# Residue Swaps in a Nanobody Against a Bacterial RNA Methyltransferase

The target is 23S rRNA (pseudouridine1915-N3)-methyltransferase from Clostridiaceae. Its sequence, possibly one domain of the protein, is: MNQNFEVRIIAVGKLKESYLREAEDKLSTLLRKKVKLTLWEVPDEKTKEGASEKEIEKVKTLEGKKMLKHFLPSGKIVAMDLRGKKLKSGEFKRMIKKFSEEETAVQFVIGGSLGLSEEILSMAHQKISFGEMTYPHQLFRIMLLEELVKIEDRV

The binder is a nanobody, numbered sequentially along the chain, and it starts as: QVQLVESGGGLVQAGGSLRLSCAASERISLNYAMGWFRQAPGKEREFVAAISWLDGSTDYADSVKGRFTISRDNNKNTISLQMNSLKPEDTAVYYCAAMRQGTDTSDLDEVDHWGQGTQVTVSS

Predicted structure:
Amino acid sequence: MNQNFEVRIIAVGKLKESYLREAEDKLSTLLRKKVKLTLWEVPDEKTKEGASEKEIEKVKTLEGKKMLKHFLPSGKIVAMDLRGKKLKSGEFKRMIKKFSEEETAVQFVIGGSLGLSEEILSMAHQKISFGEMTYPHQLFRIMLLEELVKIEDRV
Amino acid sequence: QVQLVESGGGLVQAGGSLRLSCAASERISLNYAMGWFRQAPGKEREFVAAISWLDGSTDYADSVKGRFTISRDNNKNTISLQMNSLKPEDTAVYYCAAMRQGTDTSDLDEVDHWGQGTQVTVSS
């Protein structure tokens, strides 16, 4: 990976805890030594407990429309989704290295607590999961940045 | 905790100019944007201008486009707002703000840090 390769992260929702924001900022600083990194934090939509299926789909759709504004014109789109392919760290590294050789950018999209809209999922070139456990959506940004920082620059 | 301190407010005649400045107490992360909001008497606080800390890209409210210019100095942790062709309608308390990139500027709860504000008064 190099400074001519852009990694864009588009995430729904604010990191609530200061230690999470600090971790994001520190990992972002480390990653920016290797690639161009842009990170967009779009507001989540309010959702009541016991929301109907229609209300949930409306929230996801509105959140998705906010994310679309920040998409790059080109590059691979990778969705973070529980139904996505479960990659080991080595597989993830190989995928990103391949993208950096073939593309100018990769874009990671992370939905809010309700997940990604169908529109966003339909645009993804890859859907990946960080395992079978359900994590709070706020942690996915941190886990993604850590995996990206771990990628070595060696051939 | 980041503290934001505004300066440069004051009284000016219509058609005049002012330059506002805002200093942050700590280094600002490249994941942030900084900007200006204003609140006129009896009105809600509204967005004026913002600048990305990463690449310097700017955004302006329609009411100030072409008259106001936001700029940044990452090394000094400051932003400035050059306000030209001032109108009585620009009279307000101006607040410096810091927020994550992607924040909806119509939602004041999305702003992470506020300054204490500086008064700008434009007389006819």

The structures and binding changes described here were all computed by a model, and none is an experimental result.

1. The first step made two swaps in CDR1, Leu30 to Phe and Tyr32 to Phe. In the starting design, the first reference, Leu30 packed on the target's Arg32, while Tyr32 only grazed the target's Arg21 and Asp25. Introduced into the binder, the pair gave an affinity predicted to be severely compromised, so the reference stood. The model settled on no reliable placement for the variant, so its contacts cannot be read. Phe is bulkier than Leu, which may have mattered at position 30, but the two swaps were not separated.

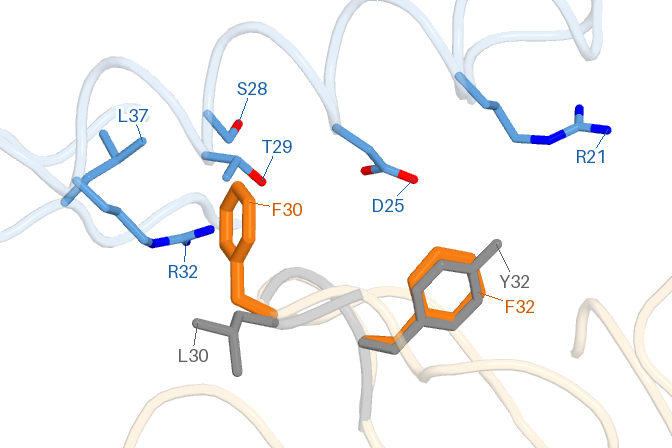
Leu30 to Phe and Tyr32 to Phe, laid onto the earlier design's pose near target residues Arg21, Asp25 and Arg32; the old side chains are gray, the new ones orange and the target's residues blue. Throughout, dashed lines are the polar contacts of just the one model drawn; the text goes by what most predictions agree on, which may be fewer bonds.

2. The next step combined Leu30 to Val in CDR1 with Thr103 to Ser in CDR3. Leu30 lay against the target's Arg32, and Thr103 made only slight contact with the target's Glu41. Flagging Leu30 to Val with Thr103 to Ser: probably much looser than the reference, which was kept. Again the predicted complex was too uncertain to show new contacts. Both swaps trim the side chain, so lost packing is a plausible cause, with the share of each unknown.

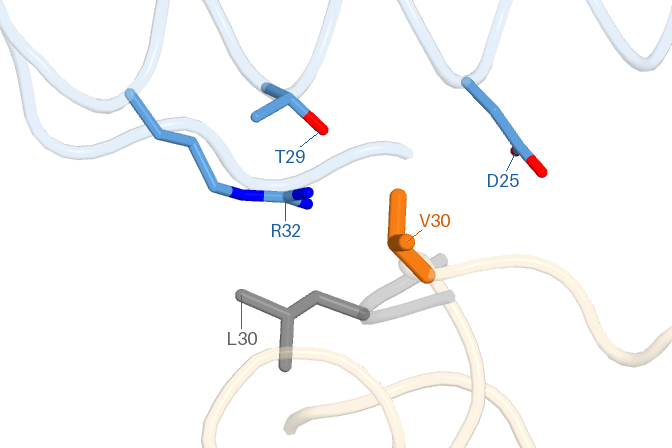
Leu30 to Val, with target residues Asp25, Thr29 and Arg32.

3. Here a single swap was made in CDR3, Arg100 to His. Arg100 formed salt bridges with the target's Glu24 and Asp25 and packed on Glu41, but it also sat close to Arg21, a like charge. The swap yielded a binder that, compared with the reference, was predicted to grip the target more firmly, and it became the new reference. His100 hydrogen-bonded to Glu24 and packed on Leu39 and Glu41, while the binder's Arg27 gained a salt bridge with Asp25. Relief from the repulsion at Arg21 may have outweighed the lost salt bridges.

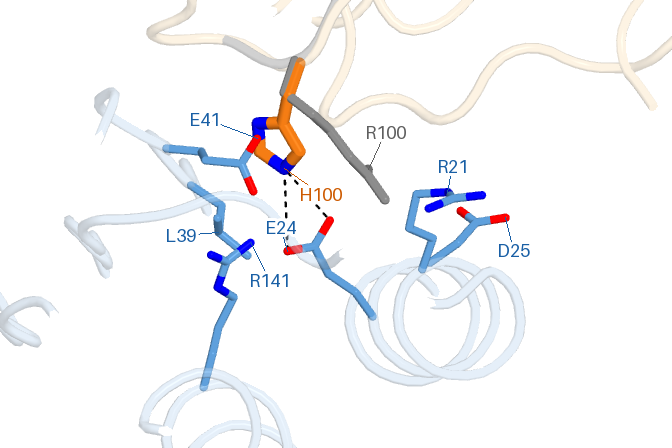
Arg100 to His, with target residues Arg21, Glu24, Asp25, Leu39 and Glu41.

4. With His100 in place, this step paired Leu54 to Val in CDR2 with Gln101 to Leu in CDR3. Leu54 packed on the target's Arg32. Gln101 packed on Trp40 and paired with Glu41, backbone to backbone. Variant Leu54 to Val with Gln101 to Leu, scored against the target: no appreciable change in predicted affinity, and the reference was retained. Val54 made only light contact with Arg32, Leu37 and Thr38, whereas Leu101 kept both of its predecessor's interactions. A nonpolar side chain on Trp40 is chemically reasonable, which may be why the pair was tolerated.

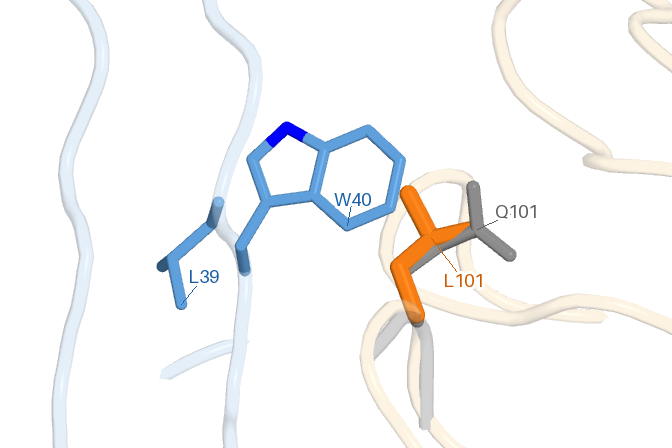
Gln101 to Leu, with target residues Leu39 and Trp40.

5. This step joined Leu54 to Ala with His100 to Tyr. Leu54 packed on the target's Arg32; His100 hydrogen-bonded to Glu24 and packed on Leu39 and Glu41. The double variant behaved in the model as a heavily compromised binder, and the reference did not change. No trustworthy arrangement emerged from which to read contacts. Ala offers much less surface than Leu, and Tyr is larger than His, so either swap could have contributed.

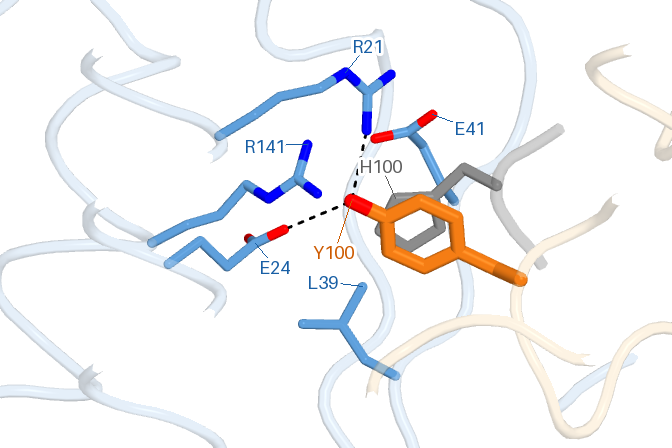
His100 to Tyr, with target residues Arg21, Glu24, Leu39 and Glu41.

6. Leu54 to Val was tried again, now with Gln101 to Lys. As before, Leu54 packed on the target's Arg32, and Gln101 covered Trp40 while its backbone paired with Glu41. Together in the binder, when compared with the reference, the swaps were predicted to produce far looser binding, and they were dropped. Val54 merely brushed Arg32, yet Lys101 kept both interactions of Gln101, so the contacts do not explain the size of the loss. Step 4 carried the same Val54 without harm, which points to Lys101; its added positive charge may suit this site poorly.

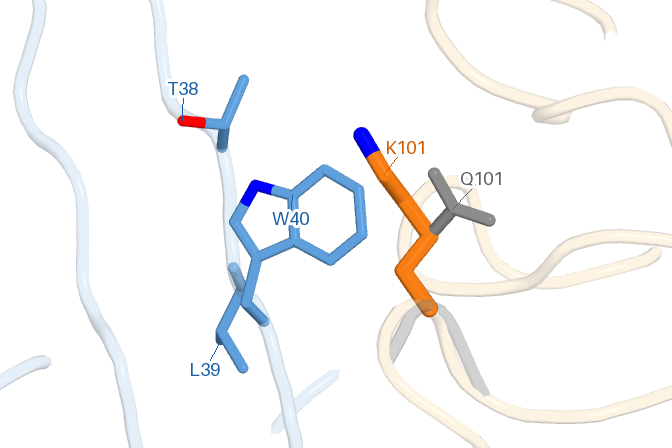
Gln101 to Lys, with target residues Thr38, Leu39 and Trp40.

7. Two CDR1 swaps followed, Arg27 to Asn and Asn31 to Ile. Arg27 held a salt bridge with the target's Asp25. Asn31 hydrogen-bonded to Glu24, Ser28 and Arg32 and packed on Leu39. Introduced into the binder, the pair gave an affinity predicted to be greatly compromised, leaving the reference in place. The variant's pose was not dependable. Asn lacks Arg's charge and Ile cannot hydrogen-bond through its side chain, so lost polar contacts are a likely but unproven cause.

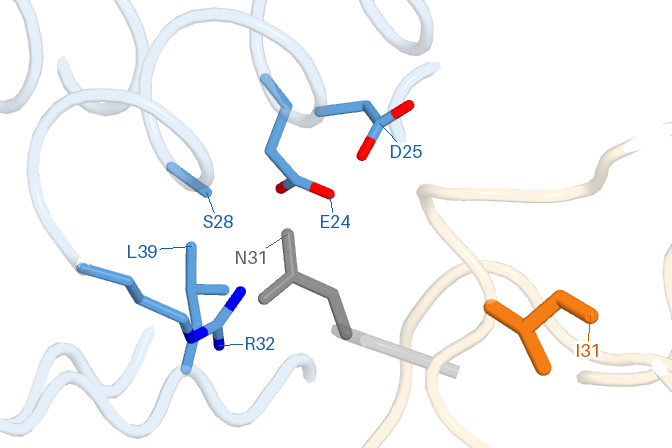
Asn31 to Ile, laid onto the earlier design's pose near target residues Glu24, Ser28, Arg32 and Leu39.

8. Gln101 to Lys returned, this time beside Leu54 to Ile. The old residues made the contacts seen in step 6: Leu54 on the target's Arg32, Gln101 on Trp40 and along Glu41. Flagging Leu54 to Ile with Gln101 to Lys: probably looser than the reference, which was not replaced. Ile54 still packed on Arg32 and Lys101 still made both of its contacts, but the binder's Glu110 now lay near the target's Glu41, a like charge. That repulsion may account for part of the loss.

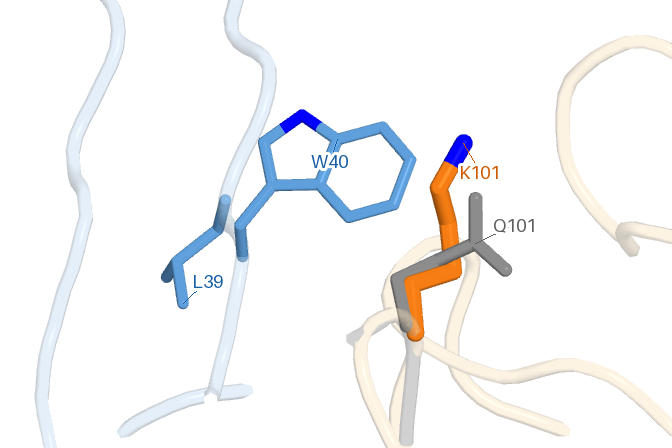
Gln101 to Lys beside Ile54, with target residues Leu39 and Trp40.

9. Position 30 was then tested alone, with Leu30 to Trp. Leu30 packed on the target's Arg32. The swap yielded a binder predicted to grip the target much less firmly than the reference, and it was not kept. The model gave no firm pose. With no second swap involved, the loss belongs to Trp30, and its bulk is the simplest suspect.

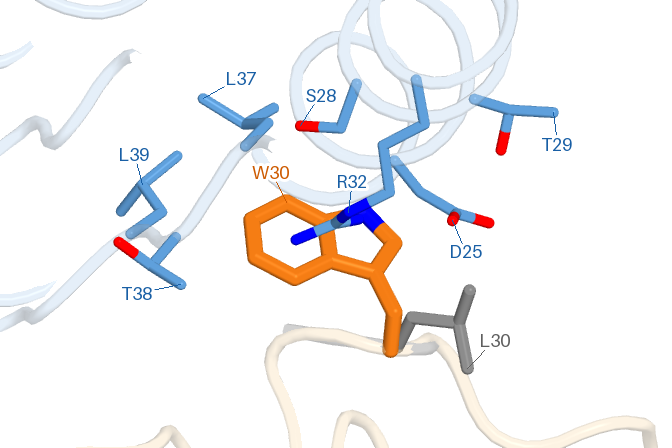
Leu30 to Trp, laid onto the earlier design's pose near target residues Asp25, Arg32, Leu37 and Leu39.

10. This step swapped one CDR3 residue, Glu110 to Gln. Glu110 hydrogen-bonded to the target's Lys14 through its backbone and packed on Pro43, with its negative charge near that of Asp44. Variant Glu110 to Gln, scored against the target: a predicted gain in affinity, making it the new reference. Gln110 still packed on Pro43, the binder's Tyr32 gained a hydrogen bond to Arg21, and its Asp112 gained a salt bridge with Arg21. Gln is uncharged, so relief from repulsion at Asp44 probably helped.

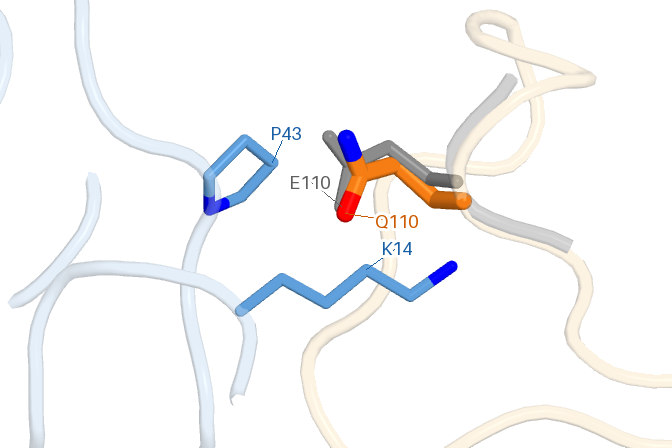
Glu110 to Gln, with target residues Lys14 and Pro43.

11. On the Gln110 design, Gln101 to Met was combined with Asp104 to Leu, both in CDR3. Gln101 packed on the target's Trp40 and paired with Glu41 through its backbone; Asp104 packed on Pro43. The double variant behaved in the model as a strongly compromised binder, and the reference held. Met101 preserved the contacts of Gln101, but Leu104 found no lasting partner, and the binder's Tyr32 and Asp112 lost their bonds to Arg21. Replacing charged Asp104 with a nonpolar residue may have disturbed the loop, though Met101 cannot be cleared.

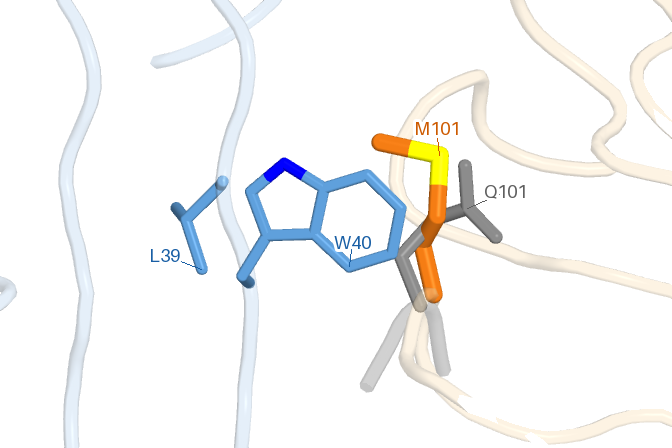
Gln101 to Met, with target residues Leu39 and Trp40.

12. Arg27 to Ile in CDR1 and Leu54 to Lys in CDR2 came next. Arg27 held its salt bridge with the target's Asp25, and Leu54 packed on Arg32. Together in the binder, when compared with the reference, they were predicted to produce much looser binding, so neither was adopted. Ile27 had no stable contact, and Lys54 only skimmed Arg32, Lys36, Leu37 and Thr38. One swap removed a positive charge facing an acid and the other put one among basic residues; both probably hurt.

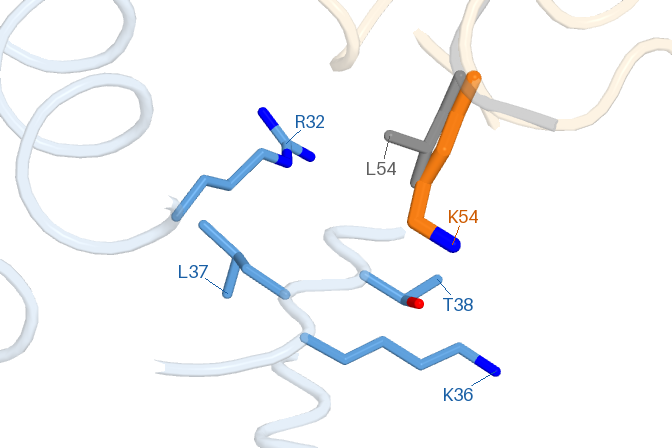
Leu54 to Lys, with target residues Arg32, Lys36, Leu37 and Thr38.

13. Neighboring CDR1 residues changed in this step, Leu30 to Gly and Asn31 to Arg. Leu30 packed on the target's Arg32, while Asn31 hydrogen-bonded to Ser28 and Arg32 and packed on Leu39. Introduced into the binder, the pair gave an affinity predicted to be profoundly compromised, and the reference remained. No pose was clear enough to interpret. Gly has no side chain to pack, and Arg31 would bring positive charge toward Arg32, so both swaps are plausible contributors.

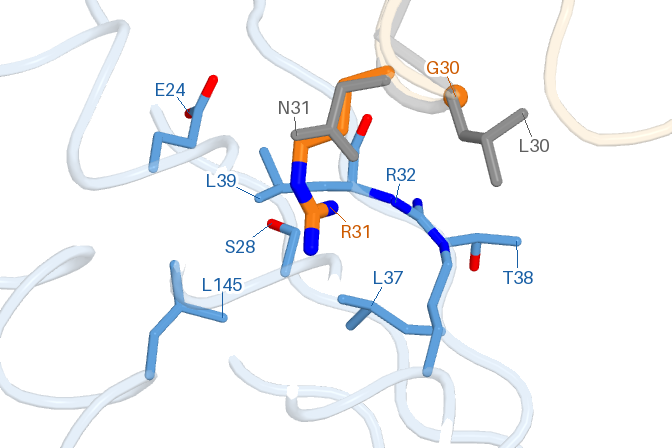
Leu30 to Gly and Asn31 to Arg, laid onto the earlier design's pose near target residues Ser28, Arg32 and Leu39.

14. Two conservative swaps were paired, Ser29 to Thr in CDR1 and Asp104 to Glu in CDR3. Ser29 hydrogen-bonded to the target's Asp25, and Asp104 packed on Pro43. Flagging Ser29 to Thr with Asp104 to Glu: probably looser than the reference, which carried on. Thr29 packed on Asp25 without the hydrogen bond, Glu104 stayed on Pro43, and the binder's Tyr32 lost its bond to Arg21. Each swap adds a little bulk, which may have shifted the fit, but their effects cannot be divided.

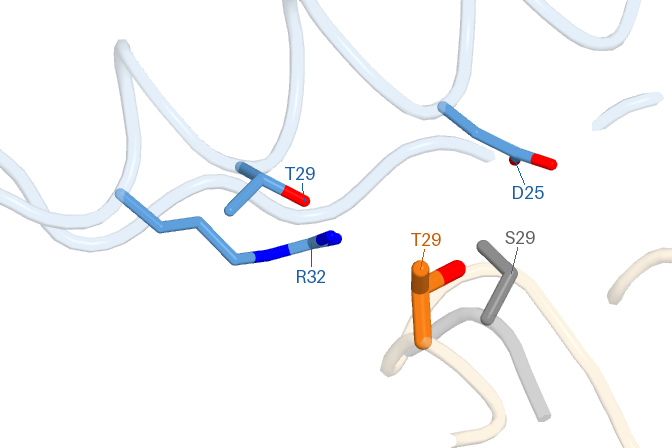
Ser29 to Thr, with target residues Asp25, Thr29 and Arg32.

15. A lone swap, Ala33 to Ser, fell at the end of CDR1, where Ala33 had no steady contact with the target. It yielded a binder predicted to grip the target about as firmly as the reference, which was left as it was. Ser33 made no steady contact either, so a small change away from the interface plausibly had little to act on.

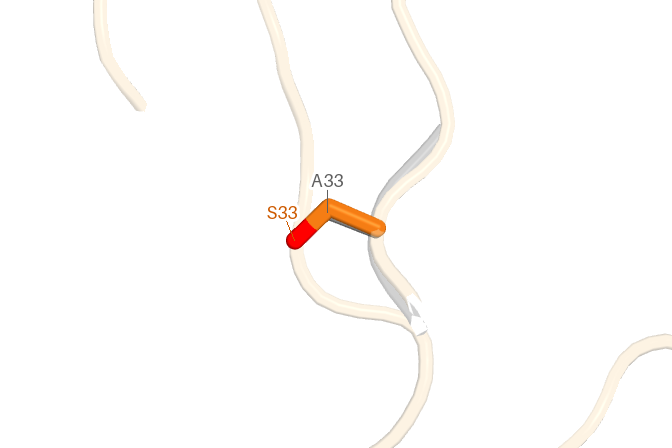
Ala33 to Ser, with no target residue close enough to be drawn.

16. This step joined Tyr32 to Phe in CDR1 with Asp109 to Asn in CDR3. Tyr32 hydrogen-bonded to the target's Arg21, and Asp109 hydrogen-bonded to Lys14 through its backbone. Variant Tyr32 to Phe with Asp109 to Asn, scored against the target: a predicted gain in affinity, and both swaps entered the reference. Phe32 packed on Arg21, while Asn109 had no steady contact. The gain came despite two lost hydrogen bonds, so the contacts do not fully explain it. Phe's aromatic ring can still lie against Arg21, but credit cannot be assigned to either swap.

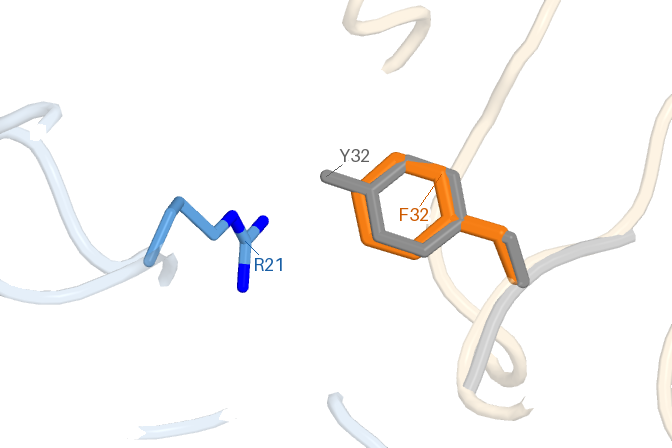
Tyr32 to Phe, with target residue Arg21.

17. Phe32 to Tyr, a reversal, was paired with Asp112 to Thr in CDR3. Phe32 packed on the target's Arg21, and Asp112 made salt bridges with Lys14 and Arg21. The double variant behaved in the model as a compromised binder, and the reference was unchanged. Tyr32 barely met Arg21 and Glu24, and Thr112 packed on Arg21 without a salt bridge. Losing a negative charge between two basic residues is a likely cause, though the reversal at 32 may have added to it.

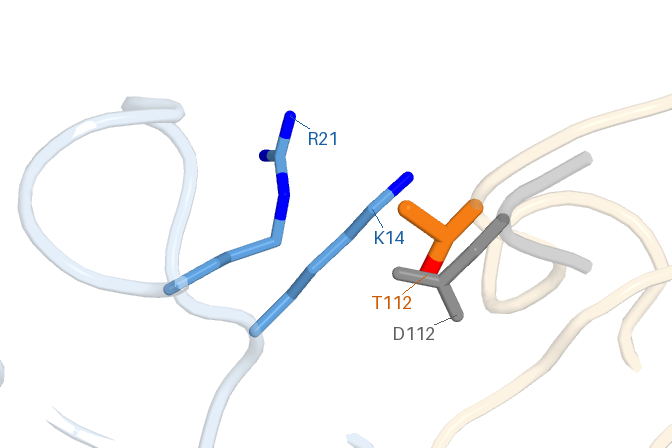
Asp112 to Thr, with target residues Lys14 and Arg21.

18. Gly102 to Arg was made alone in CDR3. Gly102 lightly touched the target's Trp40, Glu41, Val42, Pro43 and His70. In the binder, when compared with the reference, it was predicted to produce far looser binding, and it was rejected. Arg102 grazed only Trp40 and Glu41, and the binder's Asn31 no longer packed on Leu39. A long, charged side chain probably fits badly where Gly had sat close to the target.

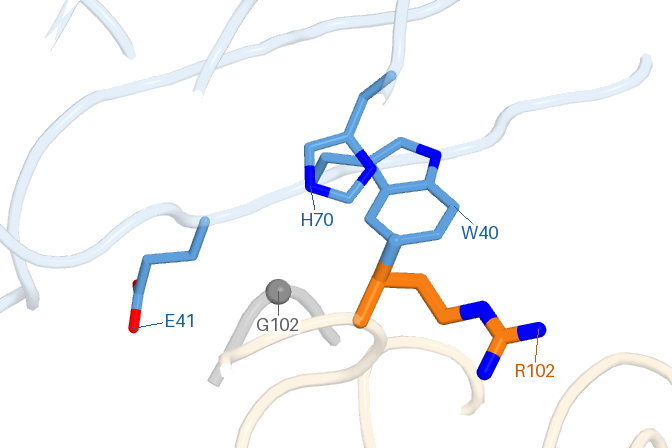
Gly102 to Arg, with target residues Trp40, Glu41 and His70.

The best design is therefore the reference from step 16, which carries Tyr32 to Phe, Arg100 to His, Asp109 to Asn and Glu110 to Gln. It is predicted to bind far better than the starting nanobody. Its sequence is: QVQLVESGGGLVQAGGSLRLSCAASERISLNFAMGWFRQAPGKEREFVAAISWLDGSTDYADSVKGRFTISRDNNKNTISLQMNSLKPEDTAVYYCAAMHQGTDTSDLNQVDHWGQGTQVTVSS

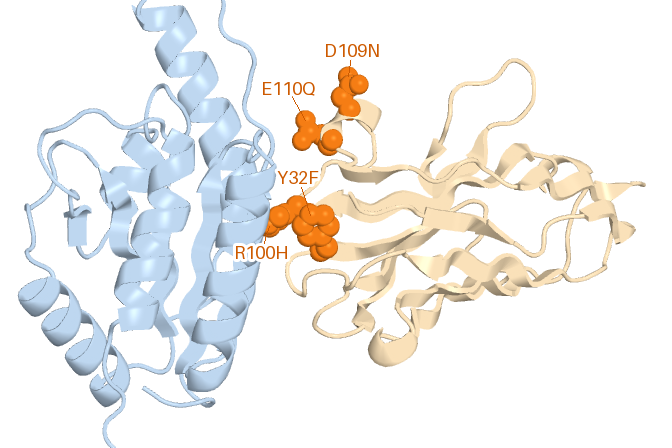
The whole final complex, with the target in pale blue, the binder in pale orange and the side chains that differ from the start as orange spheres.

**What this target wants from a binder**

The predictions favor a CDR1 that matches the target's mix of acids and bases. Arg27 faces Asp25, Ser29 bonds to the same acid, and Asn31 bonds to Ser28 and Arg32; every replacement at these positions lost, though always alongside another swap. Position 30 favors Leu: Trp failed alone, and Phe, Val and Gly failed in pairs. At 32, an aromatic residue against Arg21 looks suitable, with Phe tentatively ahead of Tyr.

In CDR2, position 54 seems to want a nonpolar side chain of fair size. Val was tolerated in one pair, while Ala and Lys appeared only in large losses.

In CDR3, His100 is favored over Arg near Arg21 and Glu24, and uncharged Gln110 over Glu near Asp44. Both swaps were tested alone. Position 101 pairs with Glu41 through its backbone and covers Trp40 with its side chain; Gln or Leu appears acceptable there, and Lys does not. Gly102 should stay small. Asp104 is best left alone, and Asp112 should probably keep its negative charge for Lys14 and Arg21, though both were tested only in pairs.

What to avoid, on these predictions, is positive charge near Arg21, Arg32 and Lys36, negative charge near Asp44, and bulk at positions 30 and 102.